The target is 8-oxo-dGTP diphosphatase from Actinomycetes: MTPRADRIVVVGAALFDGGRLLAARRSAPADLAGRWELPGGKVEPGERPEDALARELREELGVDAEPVGRVPGEWPLRAPYVLRVWTARLRPGSPAPRPLQDHDELRWLTPDEIWDVAWLDQDVPAVREALARSGAGLPGHTAASRGVSNTQGTASNPQGPAAARQPRDPGS

The starting design is an 80-residue minibinder: PPMPELTEDEKRALRHMMEKGDPRAVEGEASAARIQRVLEAIAAEFGVSLAELDRILSAPGEPRSPAARRIKRRYERILR

The target's site combines acidic residues (D31, E37, D121, D123), basic ones (R26, R35, K42, R78) and nonpolar surfaces (including P29, L32, L77, Y81 and L120). All structures and effects here are computed rather than measured, with each outcome resting on a model's assessment of the interface. Each mutant is compared with its parent, the best binder so far, and only improvements are carried forward.

## Mutant 1: E27N

Q: Binder loop residue E27 forms a salt bridge with target R35 and hydrogen-bonds to the target backbone at D121 and Q122. If the parent acquires E27N, which way is binding predicted to move?

A: Downward. N27 turns to target D31 and L32, and binder H16 loses its packing. In this parent, the shorter, neutral side chain apparently cannot replace glutamate's links.

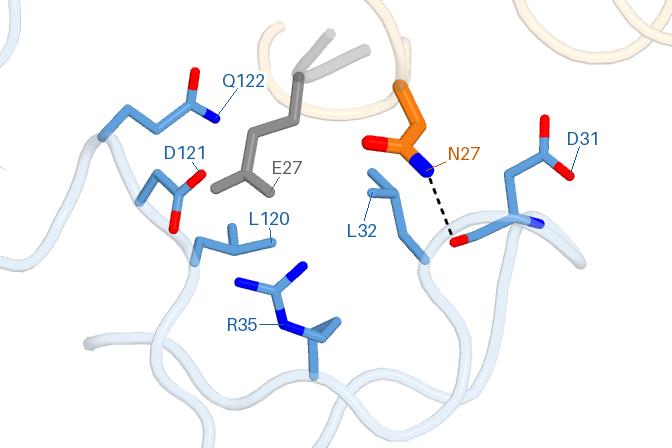
E27N, with the old side chain gray, the new one orange, and target residues including D31, R35 and D121 blue. In every panel, a dashed line is a polar contact in that particular model; the discussion ignores those that don't recur across predictions.

## Mutant 2: P23N

Q: Binder loop residue P23 rests against target V10, K42 and Y81. If P23N were made, would predicted binding suffer?

A: Yes, it would. Of those partners, N23 keeps only Y81. Proline's rigid, nonpolar ring probably fits this surface and shapes the loop better than a flexible amide.

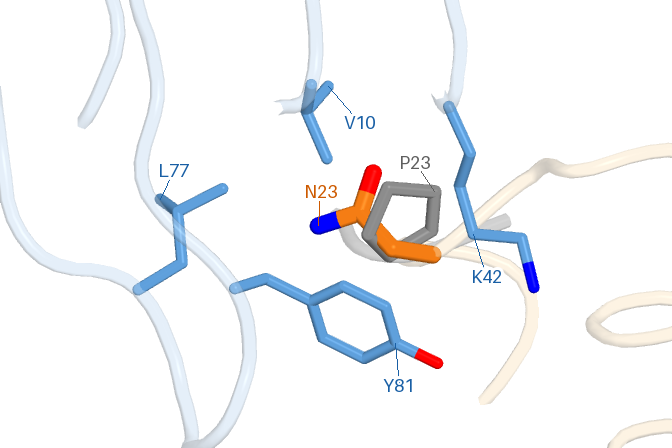
P23N beside target V10, K42, L77 and Y81.

## Mutant 3: E40Q/L50A

Q: Consider E40Q/L50A. Binder E40, in helix 2, has no lasting target contact, while L50, in helix 3, touches target A79 and P80. Does the pair raise, lower or preserve predicted binding?

A: It lowers it. Q40 stays uninvolved, and A50 loses target A79 while its backbone bonds to target D6. Reduced nonpolar packing is a plausible cause, though neither mutation is tested alone.

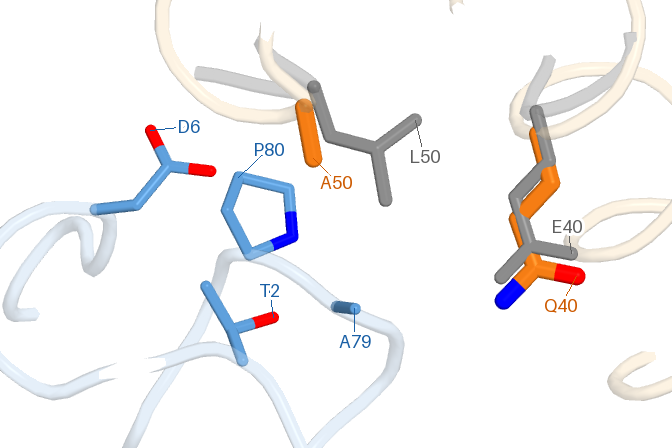
E40Q/L50A with target D6, A79 and P80.

## Mutant 4: E27Y

Q: Suppose the parent acquires E27Y, replacing the glutamate that links target R35, D121 and Q122. Where is binding expected to go?

A: Downward, most likely. Y27 lies against target L32 and hydrogen-bonds to target R35, but the salt bridge and backbone bonds disappear. Binder R24 also loses contacts, suggesting that the ring disturbs the loop.

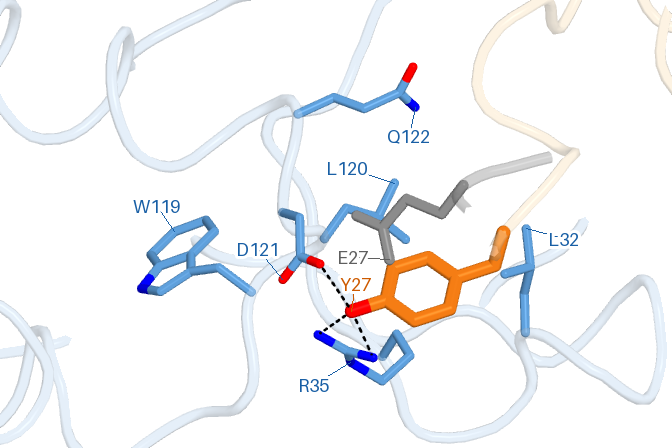
E27Y among target L32, R35, D121 and Q122.

## Mutant 5: A32D/L50Y

Q: Binder A32, in helix 2, grazes target R78, and binder L50 meets target A79 and P80. Would modelled binding suffer with A32D/L50Y?

A: Yes, severely. D32 contacts target R78, Y50 retains only target P80, and binder Q36 loses its R78 packing and its bond to the target backbone. Helices 2 and 3 may seat less well, but the contacts do not explain so large a drop.

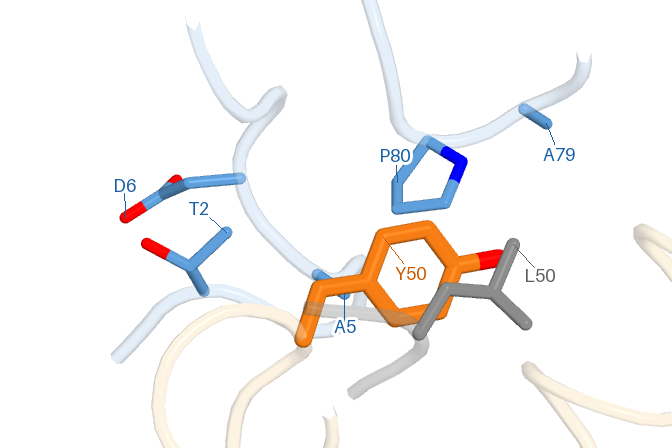
L50Y near target D6, A79 and P80.

## Mutant 6: H16R/E27L

Q: Consider H16R/E27L. Binder H16, in helix 1, leans on target A28 and P29, while binder E27 pairs with target R35. Does predicted binding rise, fall or hold?

A: It falls. R16 approaches the similarly charged target R26, and L27 touches only target D31. Repulsion and lost polar bonds could both contribute.

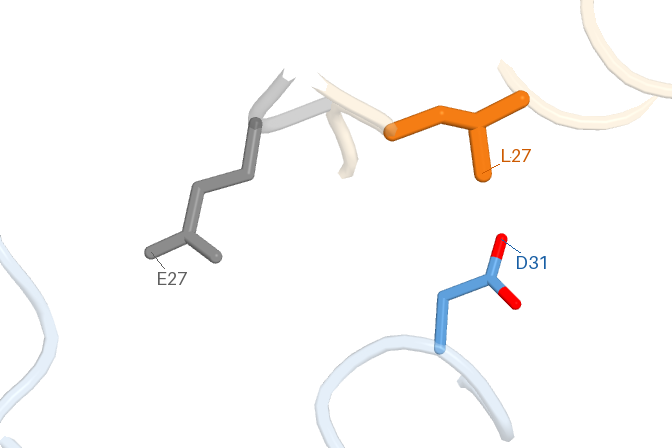
E27L near target D31, with the old binder overlaid on the new pose.

## Mutant 7: A51F

Q: Binder A51, in helix 3, sits against target D6 and I8. With A51F, which direction does modelled binding take?

A: Downward. F51 keeps only I8, and neighbouring binder L50 loses target A79. The bulky ring probably hinders the helix's close approach.

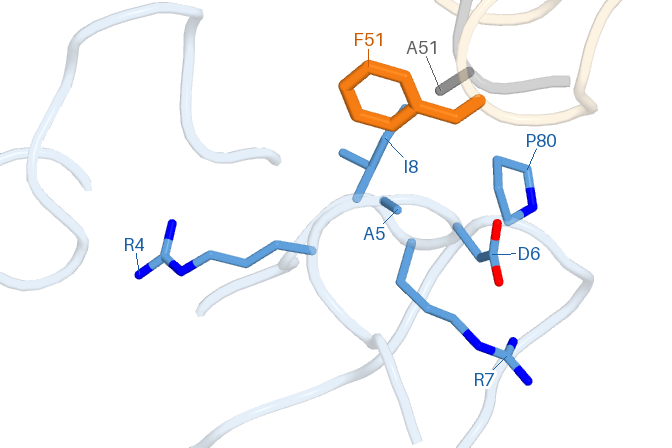
A51F with target D6, I8 and P80.

## Mutant 8: H16W

Q: H16W enlarges the binder ring that contacts target A28 and P29. Would predicted binding suffer?

A: No, it would hold about steady, so the parent stays. W16 keeps both partners and reaches target D102. Either ring seems sufficient to cover this patch.

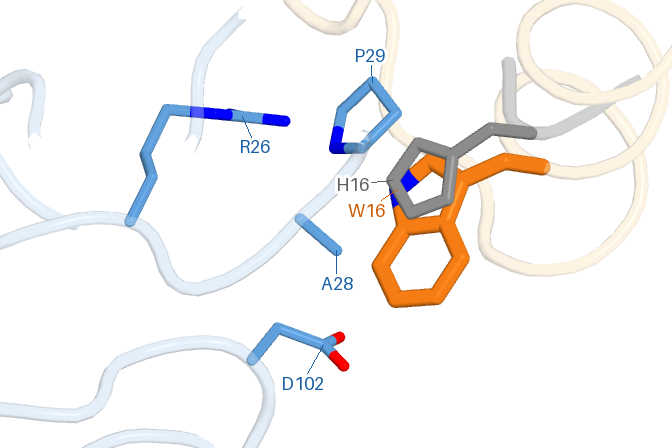
H16W beside target R26, A28, P29 and D102.

## Mutant 9: A32E/D54S

Q: Consider A32E/D54S. Binder A32 brushes target R78, while binder D54, in helix 3, salt-bridges target K42 and hydrogen-bonds to target Y81. Is predicted binding raised, lowered or preserved?

A: Lowered. E32 bonds to target Q122, S54 touches only target P80, and binder R24 loses its own bond to Q122. Either the missing aspartate or a disturbed loop could be responsible.

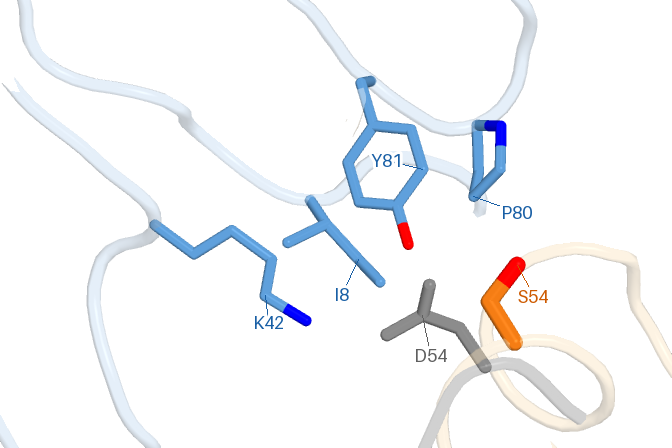
D54S with target I8, K42, P80 and Y81.

## Mutant 10: M17S

Q: Binder M17, in helix 1, lies against target R78. If the parent acquires M17S, where does predicted binding move?

A: Upward, and M17S joins the parent. S17 hydrogen-bonds to target R78, which also gains contact with binder V26. A small hydroxyl group probably suits arginine better than methionine's bulk does, outweighing contacts lost by binder Q36 and L50.

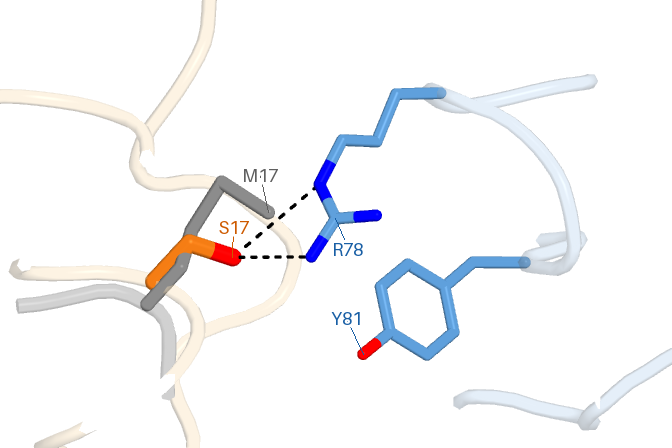
M17S beside target R78 and Y81.

## Mutant 11: R24N/E27W

Q: Binder loop residue R24 forms salt bridges with target E37 and D123, as binder E27 does with target R35. If R24N/E27W were made, would predicted binding suffer?

A: Yes, greatly. The binder shifts, N24 has no stable partner, and W27 rests on target P29 and L32. Losing a positive charge between two acids is a likely cause, although tryptophan's share cannot be separated.

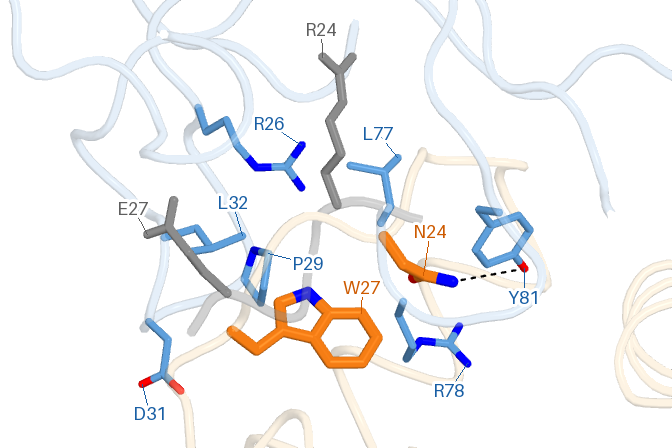
R24N/E27W with target R26, P29, L32 and L77.

## Mutant 12: A32S/Q36E

Q: Consider A32S/Q36E in binder helix 2, where A32 skims target R78 and Q36 touches target A79. Does it raise, lower or preserve modelled binding?

A: It roughly preserves it, and neither mutation is kept. S32 makes no lasting contact, while E36 retains A79 and adds a salt bridge to target R4. That bridge, near the target's terminus, may be too exposed to add much.

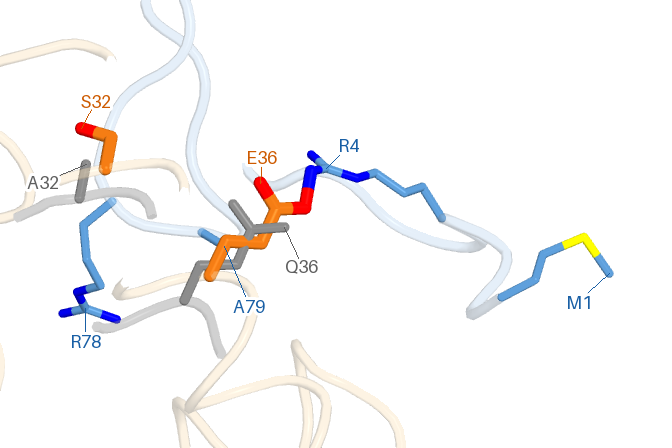
A32S/Q36E with target R4, R78 and A79.

## Mutant 13: H16W

Q: In the parent carrying S17, binder H16 still touches target A28 and P29. Which way is H16W expected to move binding now?

A: Probably nowhere, and the parent is unchanged. W16 covers the same residues, again suggesting interchangeable rings. Binder D54 loses its salt bridge to target K42 without evident net cost.

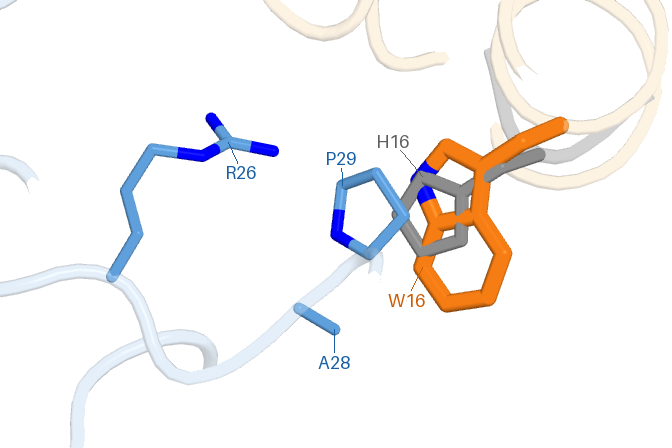
H16W near target R26, A28 and P29.

## Mutant 14: H16W/E27N

Q: Binder H16 meets target A28 and P29, while binder E27 pairs with target R35 but sits near the acidic target D121. Would predicted binding suffer under H16W/E27N?

A: No, it would improve, and both mutations are kept. W16 holds its patch. N27 gives up the salt bridge but, unlike in mutant 1, keeps a bond to the backbone of D121.

Since H16W alone is neutral, E27N appears to make the difference in the presence of W16 and S17. Removing charge repulsion may pay only when the side chain stays properly seated.

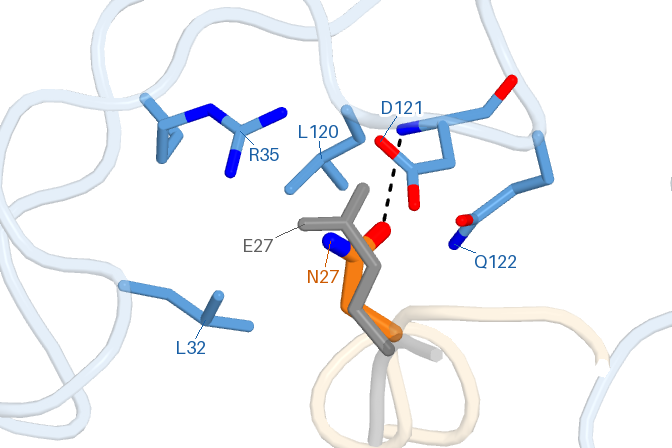
E27N among target L32, R35, L120 and D121.

## Mutant 15: W16F/N27Y

Q: Consider W16F/N27Y. Binder W16 covers target A28 and P29, and binder N27 contacts target L32 and D121. Does predicted binding rise, fall or hold?

A: It falls. F16 keeps the same partners, and Y27 even adds hydrogen bonds to target R35 and D121. The contacts do not explain the decline, though tyrosine here also fares poorly in mutant 4.

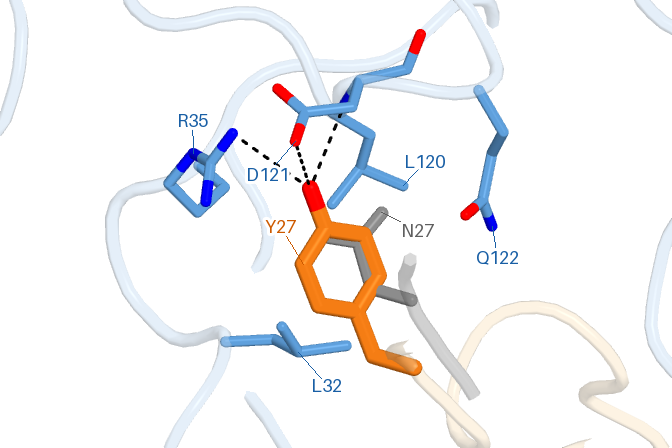
N27Y with target L32, R35, D121 and Q122.

## Mutant 16: M18F/Q36L

Q: Binder M18, in helix 1, touches target R78, and binder Q36 touches target A79. If the parent acquires M18F/Q36L, which way does predicted binding go?

A: Upward, and both are kept. F18 and L36 retain those partners, while new backbone hydrogen bonds run from binder S17 and P23 to target R78 and from binder G21 to target K42. The nonpolar replacements may settle the binder more snugly, but neither can be credited alone.

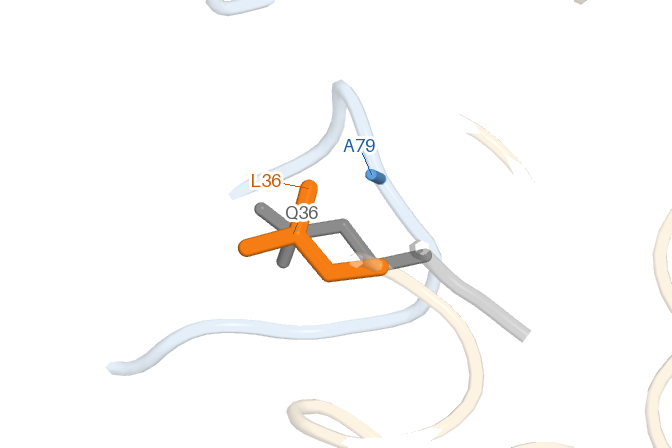
Q36L beside target A79.

## What the target wants

The best design carries H16W/M17S/M18F/E27N/Q36L and is predicted to bind far better than the start, with a confidently modelled interface: PPMPELTEDEKRALRWSFEKGDPRAVNGEASAARILRVLEAIAAEFGVSLAELDRILSAPGEPRSPAARRIKRRYERILR

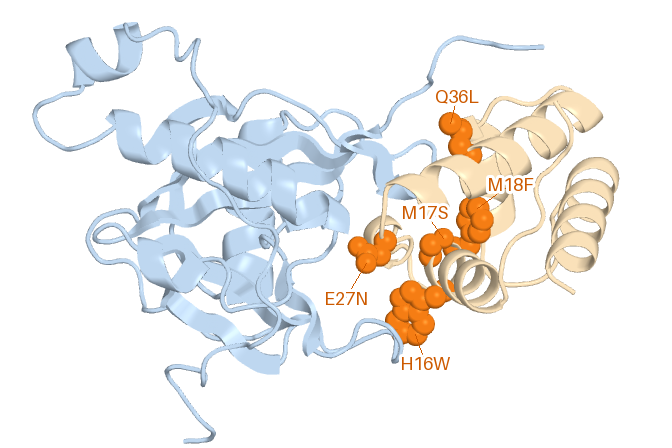
The final complex, with the target pale blue, the binder pale orange and the mutated side chains as orange spheres.

The predictions favor a binder loop with proline at 23 against target K42 and Y81, and arginine at 24 between target E37 and D123, though the evidence for arginine comes from a double mutant. Binder position 27 does best with a polar, nonaromatic side chain that bonds to the backbone of target D121: glutamate at first, asparagine once W16 and S17 are present.

Around target R78 and A79, they favor a small hydrogen-bonding residue at binder position 17, along with nonpolar F18 and L36 as a pair. Either histidine or tryptophan at binder position 16 covers target A28 and P29, and binder D54 ends up linking target R78 and Y81.

On the binder, the predictions argue against asparagine at 23, large aromatic or nonpolar residues at 27, and bulk at 51. Arginine at 16 and replacements of L50 or D54 also look unfavorable, although each appears only alongside another mutation.